# Tuning a minibinder against phosphoribosylanthranilate isomerase

An exposed β-strand poses a double chemical problem: its backbone needs hydrogen-bond partners, while the side chains around it need a match in shape and polarity. Here an 86-residue minibinder meets such a site on phosphoribosylanthranilate isomerase from flowering plants, with two of its strands and the neighboring helices facing the target. All structures and binding effects below are model predictions, not experimental findings.

Target sequence: MRSPVVKMCGITSARDAAIAAEAGANFIGMILWPKSKRSISLSVAKEISKVARENGAQPVGVFVDDDAETIMRAAEVADLEFVQLHGGGSREALKQLVQDTRIVYVLHANKDGELQNQISDEESSLVDWILIDSATGGRYYHLHSCNQLAISNTVIVDDFSKFFTKCFA

Starting binder: MRELLERLWELFLKLKEFADFYRIRILQQNGRLFVNIDPKSGSEYIREVVEFVFEFFDGIRLSSDFDDDDEDELFEFLREFERENR

The predicted pose of the binder on its target:
């Protein structure tokens, strides 16, 4: 098994971006949804993107309900490498966005570990990474276990204990 | 070997609490584990959390090379975390 890919989300300053990237984070996430207490301006996002790239990390802009035109303009202004489609409004923009940006697609899990949205086979072939957003931490998700998700190259680990047992059993 | 695996199992149980606090979510994809860290508490311990994730998974992958110094460092980090977040 190769080393993990690590994304540090909610970064709000170039200083914190540098710290995360120097520690080995591969992706630096920035929240561009105005209703978040951790949201930042596009000018701050551009500064973070520069520092992330300088330290070998990839900048990721997080969107919730913006349309494709708004997302693409923000990505251009802030020099984003990836856009993260965290809400349904932004996920509807997927097919337009893949022409110009790389994609992190978000699936939401409730406290029982049940997915609240899904990704089609076509959508799965278009995105670069899938991210689970859930109320319960420490979960390892494995999407193919449900068969309904039909994600051929992606596995969700349903908790740390199952991952640990597989690695040492 | 058995004693080492039992200690790693105990450490893993502590990591579930740690992962919940830092909102660590893991998805295996593209032949790798994708680990998202999204703490609501702000920017404290950014370096430590990122380094911990790499050391935890490197320690598991290299269990035959996992030594007492690596274990002691990891346990001290977890004890400090628990103390600060009780």
């Amino acid at each position: 098994m190769r080393s993990p890919v690590v994304k540090m989300c909610g970064i709000t300053s170039a200083r914190d971006a540098a710290i995360a990237a120097e520690a080995g984070a591969n992706f630096i996430g920035m929240i561009l949804w105005p209703k978040s207490k951790r949201s930042i301006s596009l000018s701050v996002a551009k500064e973070i993107s520069k520092v992330a790239r300088e330290n070998g990390a990839q900048p990721v802009g997080v969107f919730v309900d913006d349309d494709a035109e708004t997302i693409m303009r923000a990505a251009e202004v802030a020099d984003l490498e990836f856009v993260q489609l965290h809400g349904g409004g932004s996920r509807e923009a997927l097919k337009q966005l893949v022409q110009d940006t790389r994609i992190v697609y978000v699936l939401h899990a409730n406290k029982d570990g049940e997915l609240q949205n899904q990704i089609s086979d076509e959508e799965s072939s278009l995105v670069d990474w899938i991210l689970i957003d859930s109320a319960t931490g420490g979960r390892y998700y494995h999407l193919h276990s449900c068969n309904q998700l039909a994600i051929s190259n992606t596995v969700i680990v349903d908790d740390f204990s199952k991952f640990f047992t597989k690695c040492f059993a | 070997m058995r004693e080492l695996l039992e200690r790693l199992w105990e450490l893993f149980l502590k990591l579930k609490e740690f992962a919940d606090f830092y909102r660590i979510r893991i998805l295996q994809q593209n032949g790798r584990l994708f680990v998202n860290i999204d703490p609501k508490s702000g920017s404290e311990y950014i370096r430590e959390v990122v380094e911990f994730v790499f050391e935890f998974f490197d320690g598991i992958r290299l269990s035959s090379d996992f030594d007492d110094d690596d274990e002691d460092e990891l346990f001290e980090f977890l004890r400090e975390f628990e103390r600060e977040n009780r």

Each mutant is compared with the parent sequence, the best design so far. Its substitutions arrive together, so none can take sole credit or blame. Residues belong to the binder unless marked as the target's.

## 1. Positions 24, 51 and 60

Problem: Are I to Q at position 24, E to W at 51 and I to M at 60 bad news for binding?

Solution: Yes, the prediction is very bad news. Q24 loses isoleucine's light contact with target G138 and F160, W51 leans on target A23, and position 60 makes no lasting contact either way. The binder adopts a different pose, which these small changes do not explain.

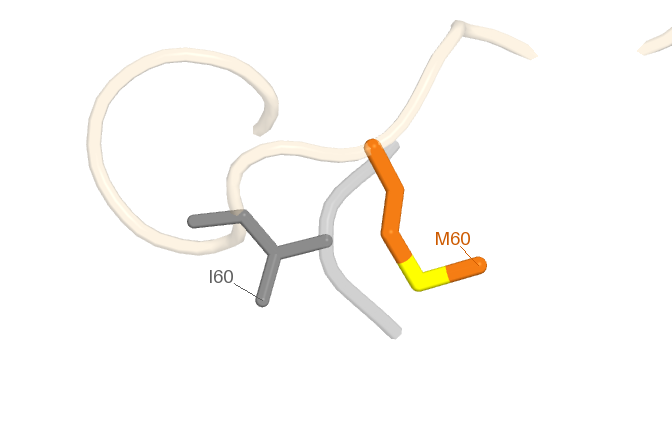
I to M at 60, with the old binder overlaid on the new pose: old side chains are gray, new ones orange and target residues blue, though none is close enough here. These views use one predicted model apiece and draw its polar contacts as dashes; the text follows the consensus of the predictions, so the two can differ.

## 2. Positions 25, 36 and 57

Problem: What impact do R to H at position 25, N to M at 36 and F to R at 57 have?

Solution: Predicted binding strength decreases sharply, and the mutant cannot be placed reliably. In the parent, R25 hydrogen-bonds to target S134, N36 hydrogen-bonds to target K7, and F57 covers target P4. Histidine's shorter reach and methionine's missing amide may forfeit those bonds.

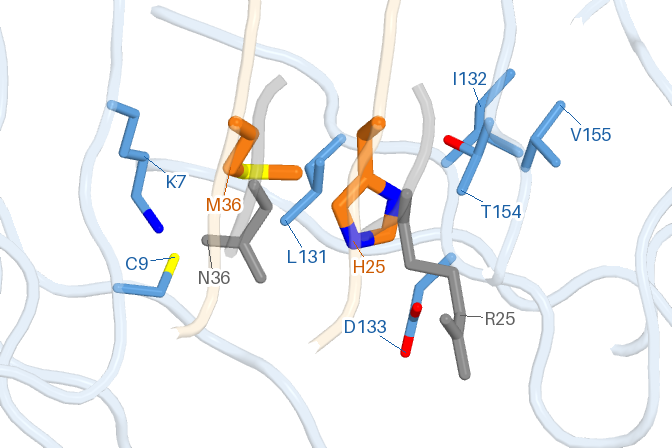
R to H at 25 and N to M at 36, with target K7, L131 and D133.

## 3. Positions 8, 25 and 54

Problem: What would you expect from L to R at position 8, R to H at 25 and F to E at 54?

Solution: Probably much weaker binding, again without a dependable pose. Helical L8 lies against target F164 and F168, and F54 against target P4, V6 and G24. Charges plausibly suit neither nonpolar patch, and R25's bonds are again at risk.

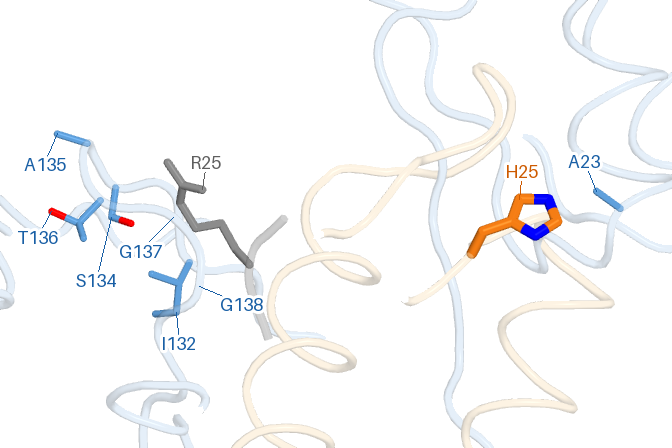
R to H at 25, overlaid on the parent's pose, with target S134 and G137.

## 4. Positions 8, 26 and 29

Problem: Would L to E at position 8, I to L at 26 and Q to K at 29 mature affinity?

Solution: No, predicted affinity erodes badly, and the pose is uncertain. The parent's I26 pairs with the backbone of target R139 and Y141, while Q29 bonds to that of target I130. Leucine favors strands less than isoleucine, and position 8 again takes a charge; either could contribute.

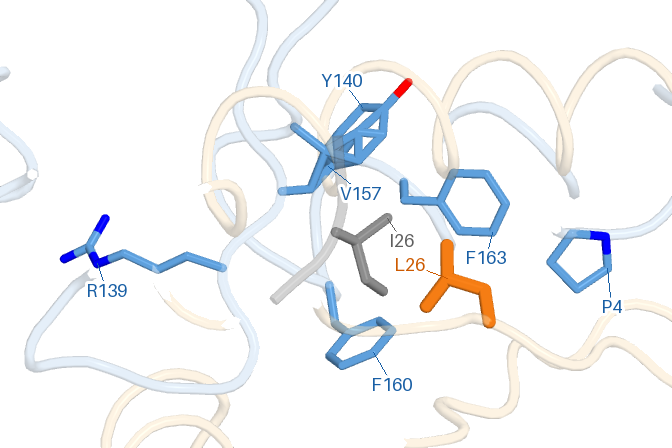
I to L at 26, overlaid on the parent's pose, with target R139, Y140 and F160.

## 5. Positions 19, 24 and 29

Problem: Is it bad news to change A to T at position 19, I to Y at 24 and Q to K at 29?

Solution: Yes, binding is predicted to suffer. T19 stays off the target, and Y24 gains a backbone bond to target D158. However, K29 leaves target W129 and I130 for A150, and in the shifted pose L27 and N30 lose their hold nearby. Glutamine's neutral amide may help anchor this strand end.

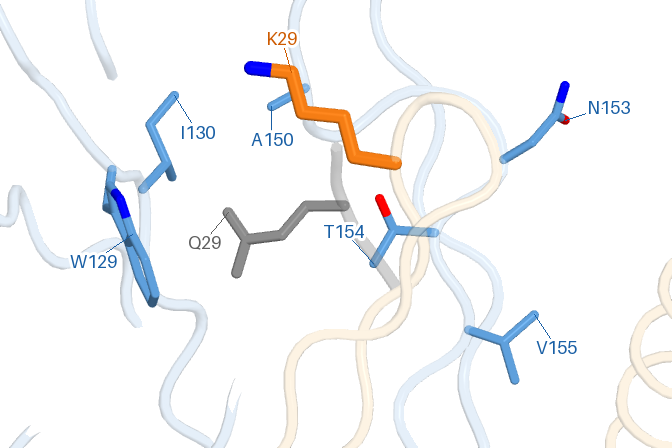
Q to K at 29, with target W129, I130 and A150.

## 6. Positions 35, 47 and 50

Problem: How do V to Y at position 35, R to H at 47 and V to I at 50 affect binding?

Solution: Modelled strength decreases greatly. Y35 keeps its backbone pairing and reaches target P4 and F160, while I50 trades target G24 and A25 for M8 and A20. H47 loses arginine's salt bridge to target E22. That loss, or the added bulk, may explain the displaced pose.

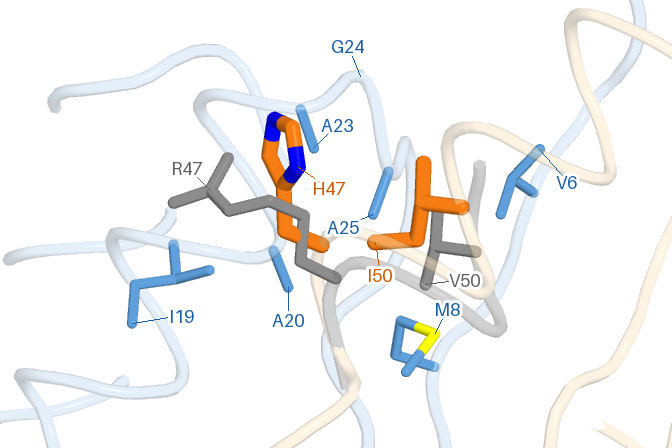
V to I at 50 and R to H at 47, with target I19, A20 and A23.

## 7. Positions 26, 32 and 61

Problem: What should I to Y at position 26, R to V at 32 and R to W at 61 do?

Solution: They are expected to weaken binding severely, and no trustworthy pose emerges. Valine removes a repulsion with target R2, but also R32's bond to the backbone of target S3. Large rings may fit poorly where I26 meets target Y140 and R61 meets target M1.

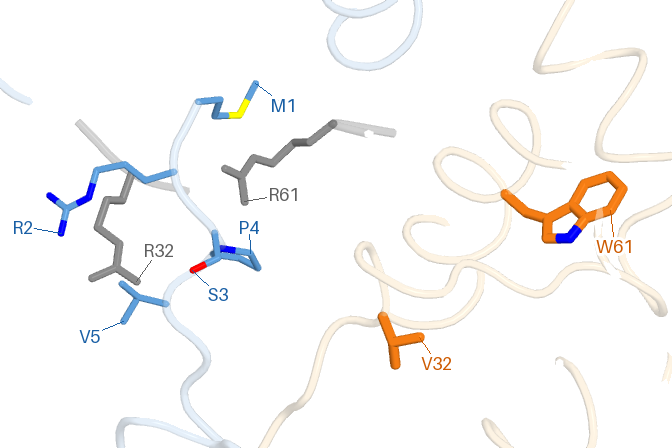
R to W at 61 and R to V at 32, overlaid on the parent's pose, with target M1 through V5.

## 8. Positions 8, 9 and 27

Problem: Are L to M at position 8, W to Y at 9 and L to K at 27 affinity-maturing?

Solution: No, computed affinity falls steeply. L27 nestles among target I130, I132, Y141 and I156, whereas K27 only grazes target T154, suggesting that this greasy cluster rejects a charge. As the pose moves, M8 disengages and Y9 meets target F168 instead of F164.

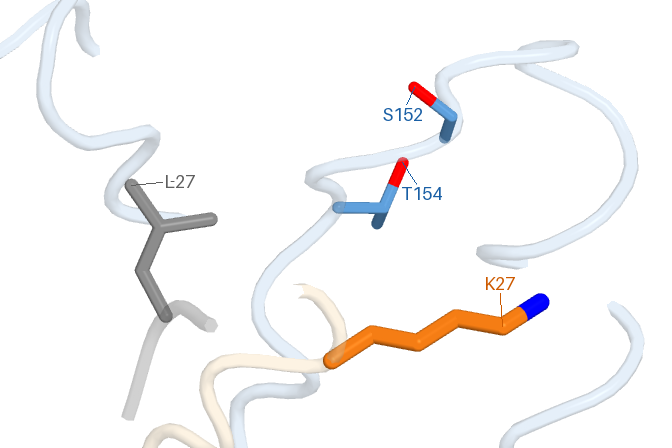
L to K at 27, with the old binder overlaid on the new pose, beside target S152 and T154.

## 9. Positions 9, 39 and 71

Problem: Do W to K at position 9, P to Q at 39 and E to L at 71 spell bad news?

Solution: No, the prediction is good news. Q39 keeps contact with target M8 and adds a backbone bond to target C9. Unlike proline, glutamine has a backbone NH to donate, which may extend the strand pairing. In an adjusted pose, K9 touches target F168 and L71 reaches target M1, although D38 loses its salt bridge to target R38. This mutant becomes the parent sequence.

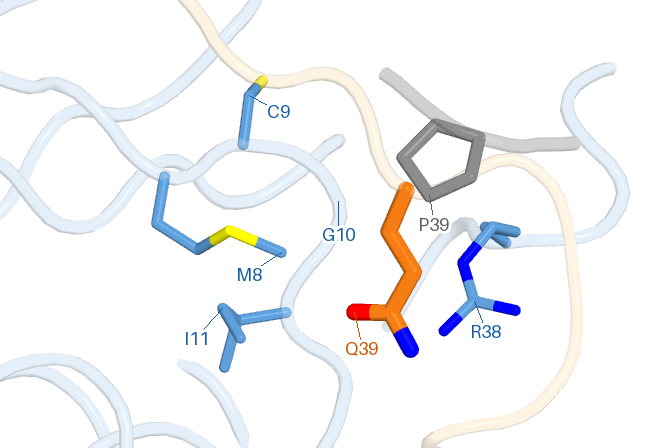
P to Q at 39, with target M8, C9 and R38.

## 10. Positions 24, 31 and 34

Problem: What is the impact of I to L at position 24, G to K at 31 and F to Y at 34?

Solution: Predicted strength drops heavily. L24 loses the parent's backbone bond to target F160, and K31 finds no partner. Y34 retains target V5 and W129 but loses K7 and F27. Its hydroxyl may fit poorly, or the loop may need glycine's flexibility.

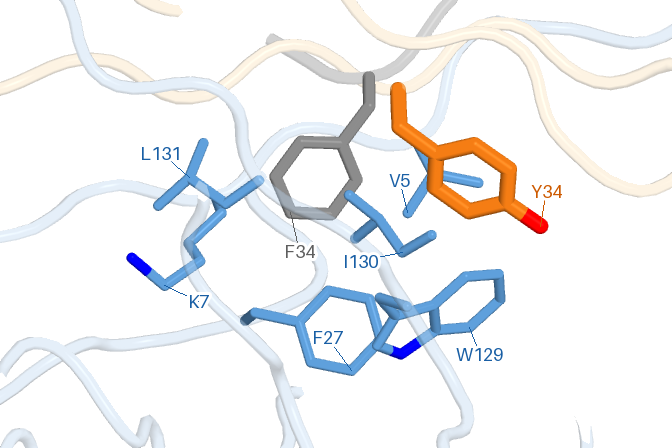
F to Y at 34, with target V5, K7, F27 and W129.

## 11. Positions 22, 27 and 38

Problem: What might Y to W at position 22, L to K at 27 and D to E at 38 do?

Solution: Probably weaken binding greatly, the model says. W22 keeps tyrosine's contact with target M8, but K27 again abandons target I130, I132 and I156. E38 sits near target D133, so misplaced charge is a plausible culprit at both positions.

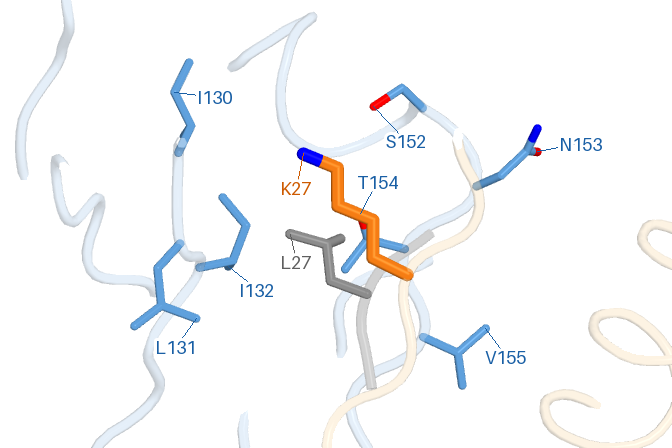
L to K at 27, with target I130, I132 and T154.

## 12. Positions 39, 52 and 75

Problem: Does affinity mature with Q to K at position 39, F to H at 52 and F to Y at 75?

Solution: No, it is predicted to erode sharply. K39 still pairs with target C9 but stops resting against target M8 and R38, so a backbone bond alone seems insufficient. H52 releases target F160, and Y75 gives up target Y140, V155 and V157, merely brushing R139.

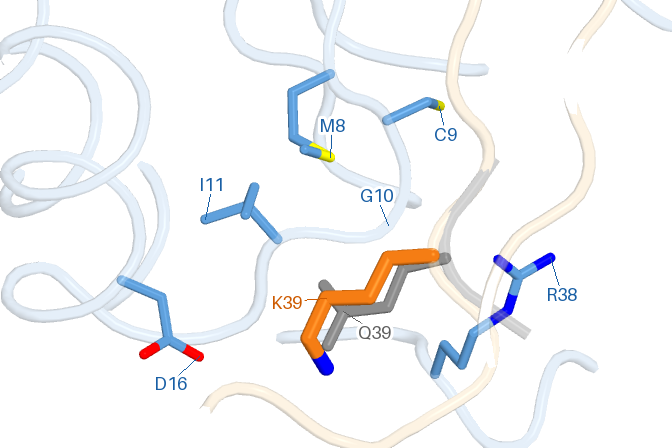
Q to K at 39, with target M8, C9 and R38.

## 13. Positions 12, 52 and 81

Problem: Would F to A at position 12, F to Y at 52 and F to S at 81 be bad news?

Solution: No, they are good news for predicted binding. The three phenylalanines touch the target's tail, between F160 and F168, and none of their replacements does so steadily. As the pose shifts, F34 gains target L131 and Q39 gains a hydrogen bond to target R38. Releasing the tail may let the central strand seat better, though the contacts leave the cause open. This mutant becomes the parent sequence.

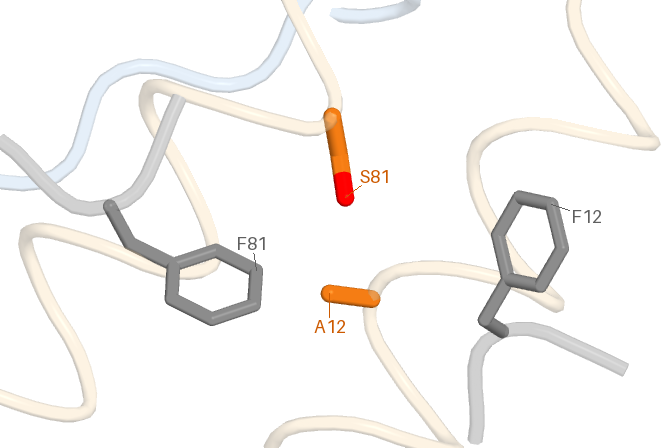
F to A at 12 and F to S at 81, with the old binder overlaid on the new pose and no target residue close enough to draw.

## 14. Positions 29, 47 and 78

Problem: How does binding respond to Q to R at position 29, R to K at 47 and L to H at 78?

Solution: Computed strength decreases. R29 skims several residues but loses glutamine's bond to target I130, and L27 and N30 detach, as they did alongside lysine here. K47 drops the salt bridge to target E22. H78's new bond to target S161 apparently cannot compensate.

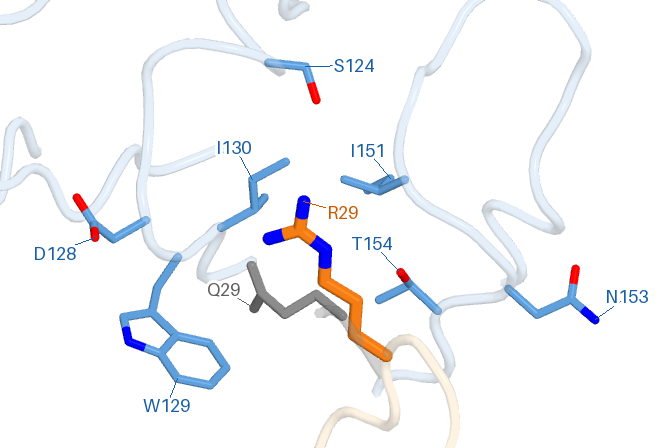
Q to R at 29, with target D128, W129 and I130.

## 15. Positions 54, 57 and 61

Problem: What do you expect of F to Y at position 54, F to L at 57 and R to Q at 61?

Solution: Probably nothing much, by prediction, so the parent stays. Y54 leaves target P4 but hydrogen-bonds to target G24 and N26. L57 still covers target P4, and Q61 keeps one of arginine's backbone bonds, to target R2. Gains and losses seem to balance.

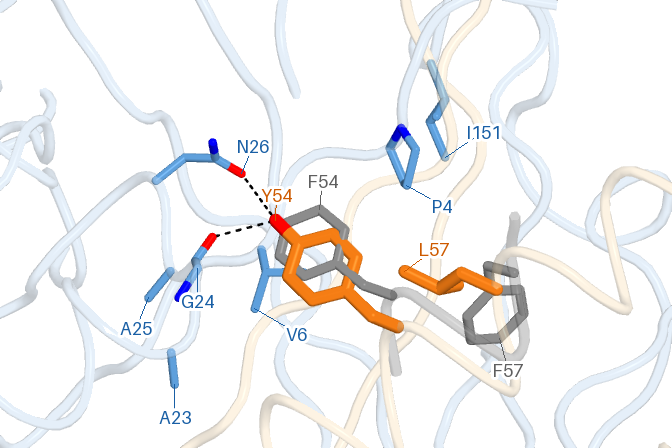
F to Y at 54 and F to L at 57, with target P4, V6, G24 and N26.

## 16. Positions 23, 27 and 74

Problem: Do R to M at position 23, L to I at 27 and L to K at 74 count as affinity-maturing?

Solution: No, predicted affinity erodes. M23 loses a faint contact with target S134, and position 74 remains off the interface. I27 touches target I132 instead of I130, hinting that shape matters here as well as hydrophobicity.

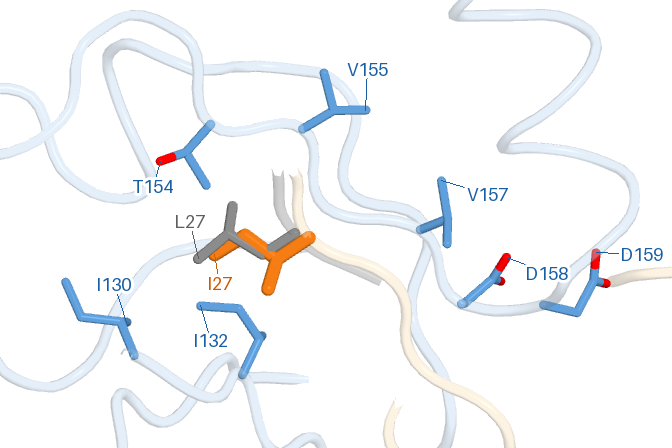
L to I at 27, with target I130 and I132.

## 17. Positions 39, 61 and 75

Problem: Is there bad news in Q to E at position 39, R to M at 61 and F to Y at 75?

Solution: Yes, predicted binding is far worse. E39 forms a salt bridge with target R38 but loses target M8 and the backbone bond to C9. M61 cannot make arginine's bonds to the backbone of target M1 and R2. Y75 gains target T165, while L27 and N30 come loose. One ion pair seems poor compensation.

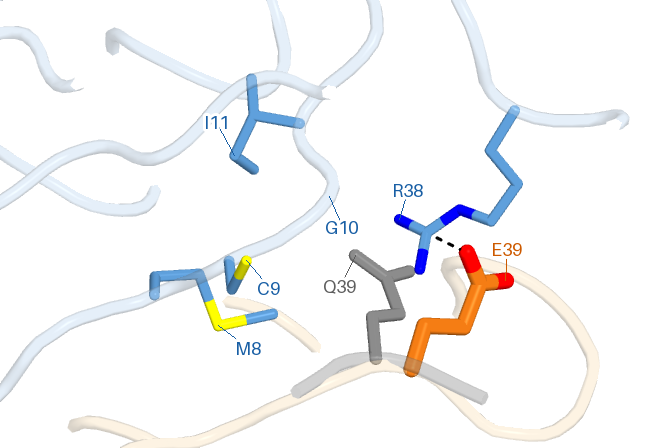
Q to E at 39, with target M8, C9 and R38.

## What this target wants

The best design is mutant 13, predicted to bind better than the start, with a confidently modelled interface. It carries W to K at position 9, F to A at 12, P to Q at 39, F to Y at 52, E to L at 71 and F to S at 81.

Final binder: MRELLERLKELALKLKEFADFYRIRILQQNGRLFVNIDQKSGSEYIREVVEYVFEFFDGIRLSSDFDDDDLDELFEFLRESERENR

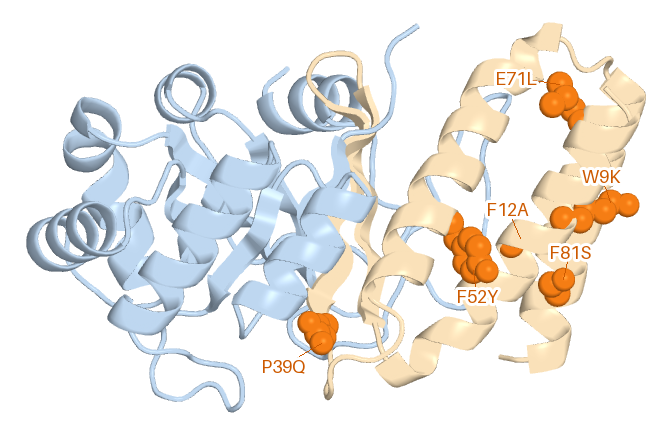
The final complex, with the target pale blue, the binder pale orange and side chains that differ from the start as orange spheres.

The predictions favor continuous backbone pairing of binder positions 33, 35, 37 and 39 with target V5, K7 and C9. Along that strand, they favor phenylalanine at 34, N36 bonded to target K7, and neutral glutamine at 39. Nearby, leucine at 27 and the amides of Q29 and N30 hold target D128 to I130.

On the second helix, the favored pattern is nonpolar packing at 46, 50, 54 and 57, with arginine at 47 for target E22 and a hydrogen-bond donor at 61. Tyrosine at 54, leucine at 57 and glutamine at 61 are tolerated together, and aromatic contacts with the target's tail appear dispensable.

With the caveat that every substitution came in a group, the predictions argue against charge at 27, 29 or 39, against shortening R47, and against buying new contacts at the expense of strand pairing.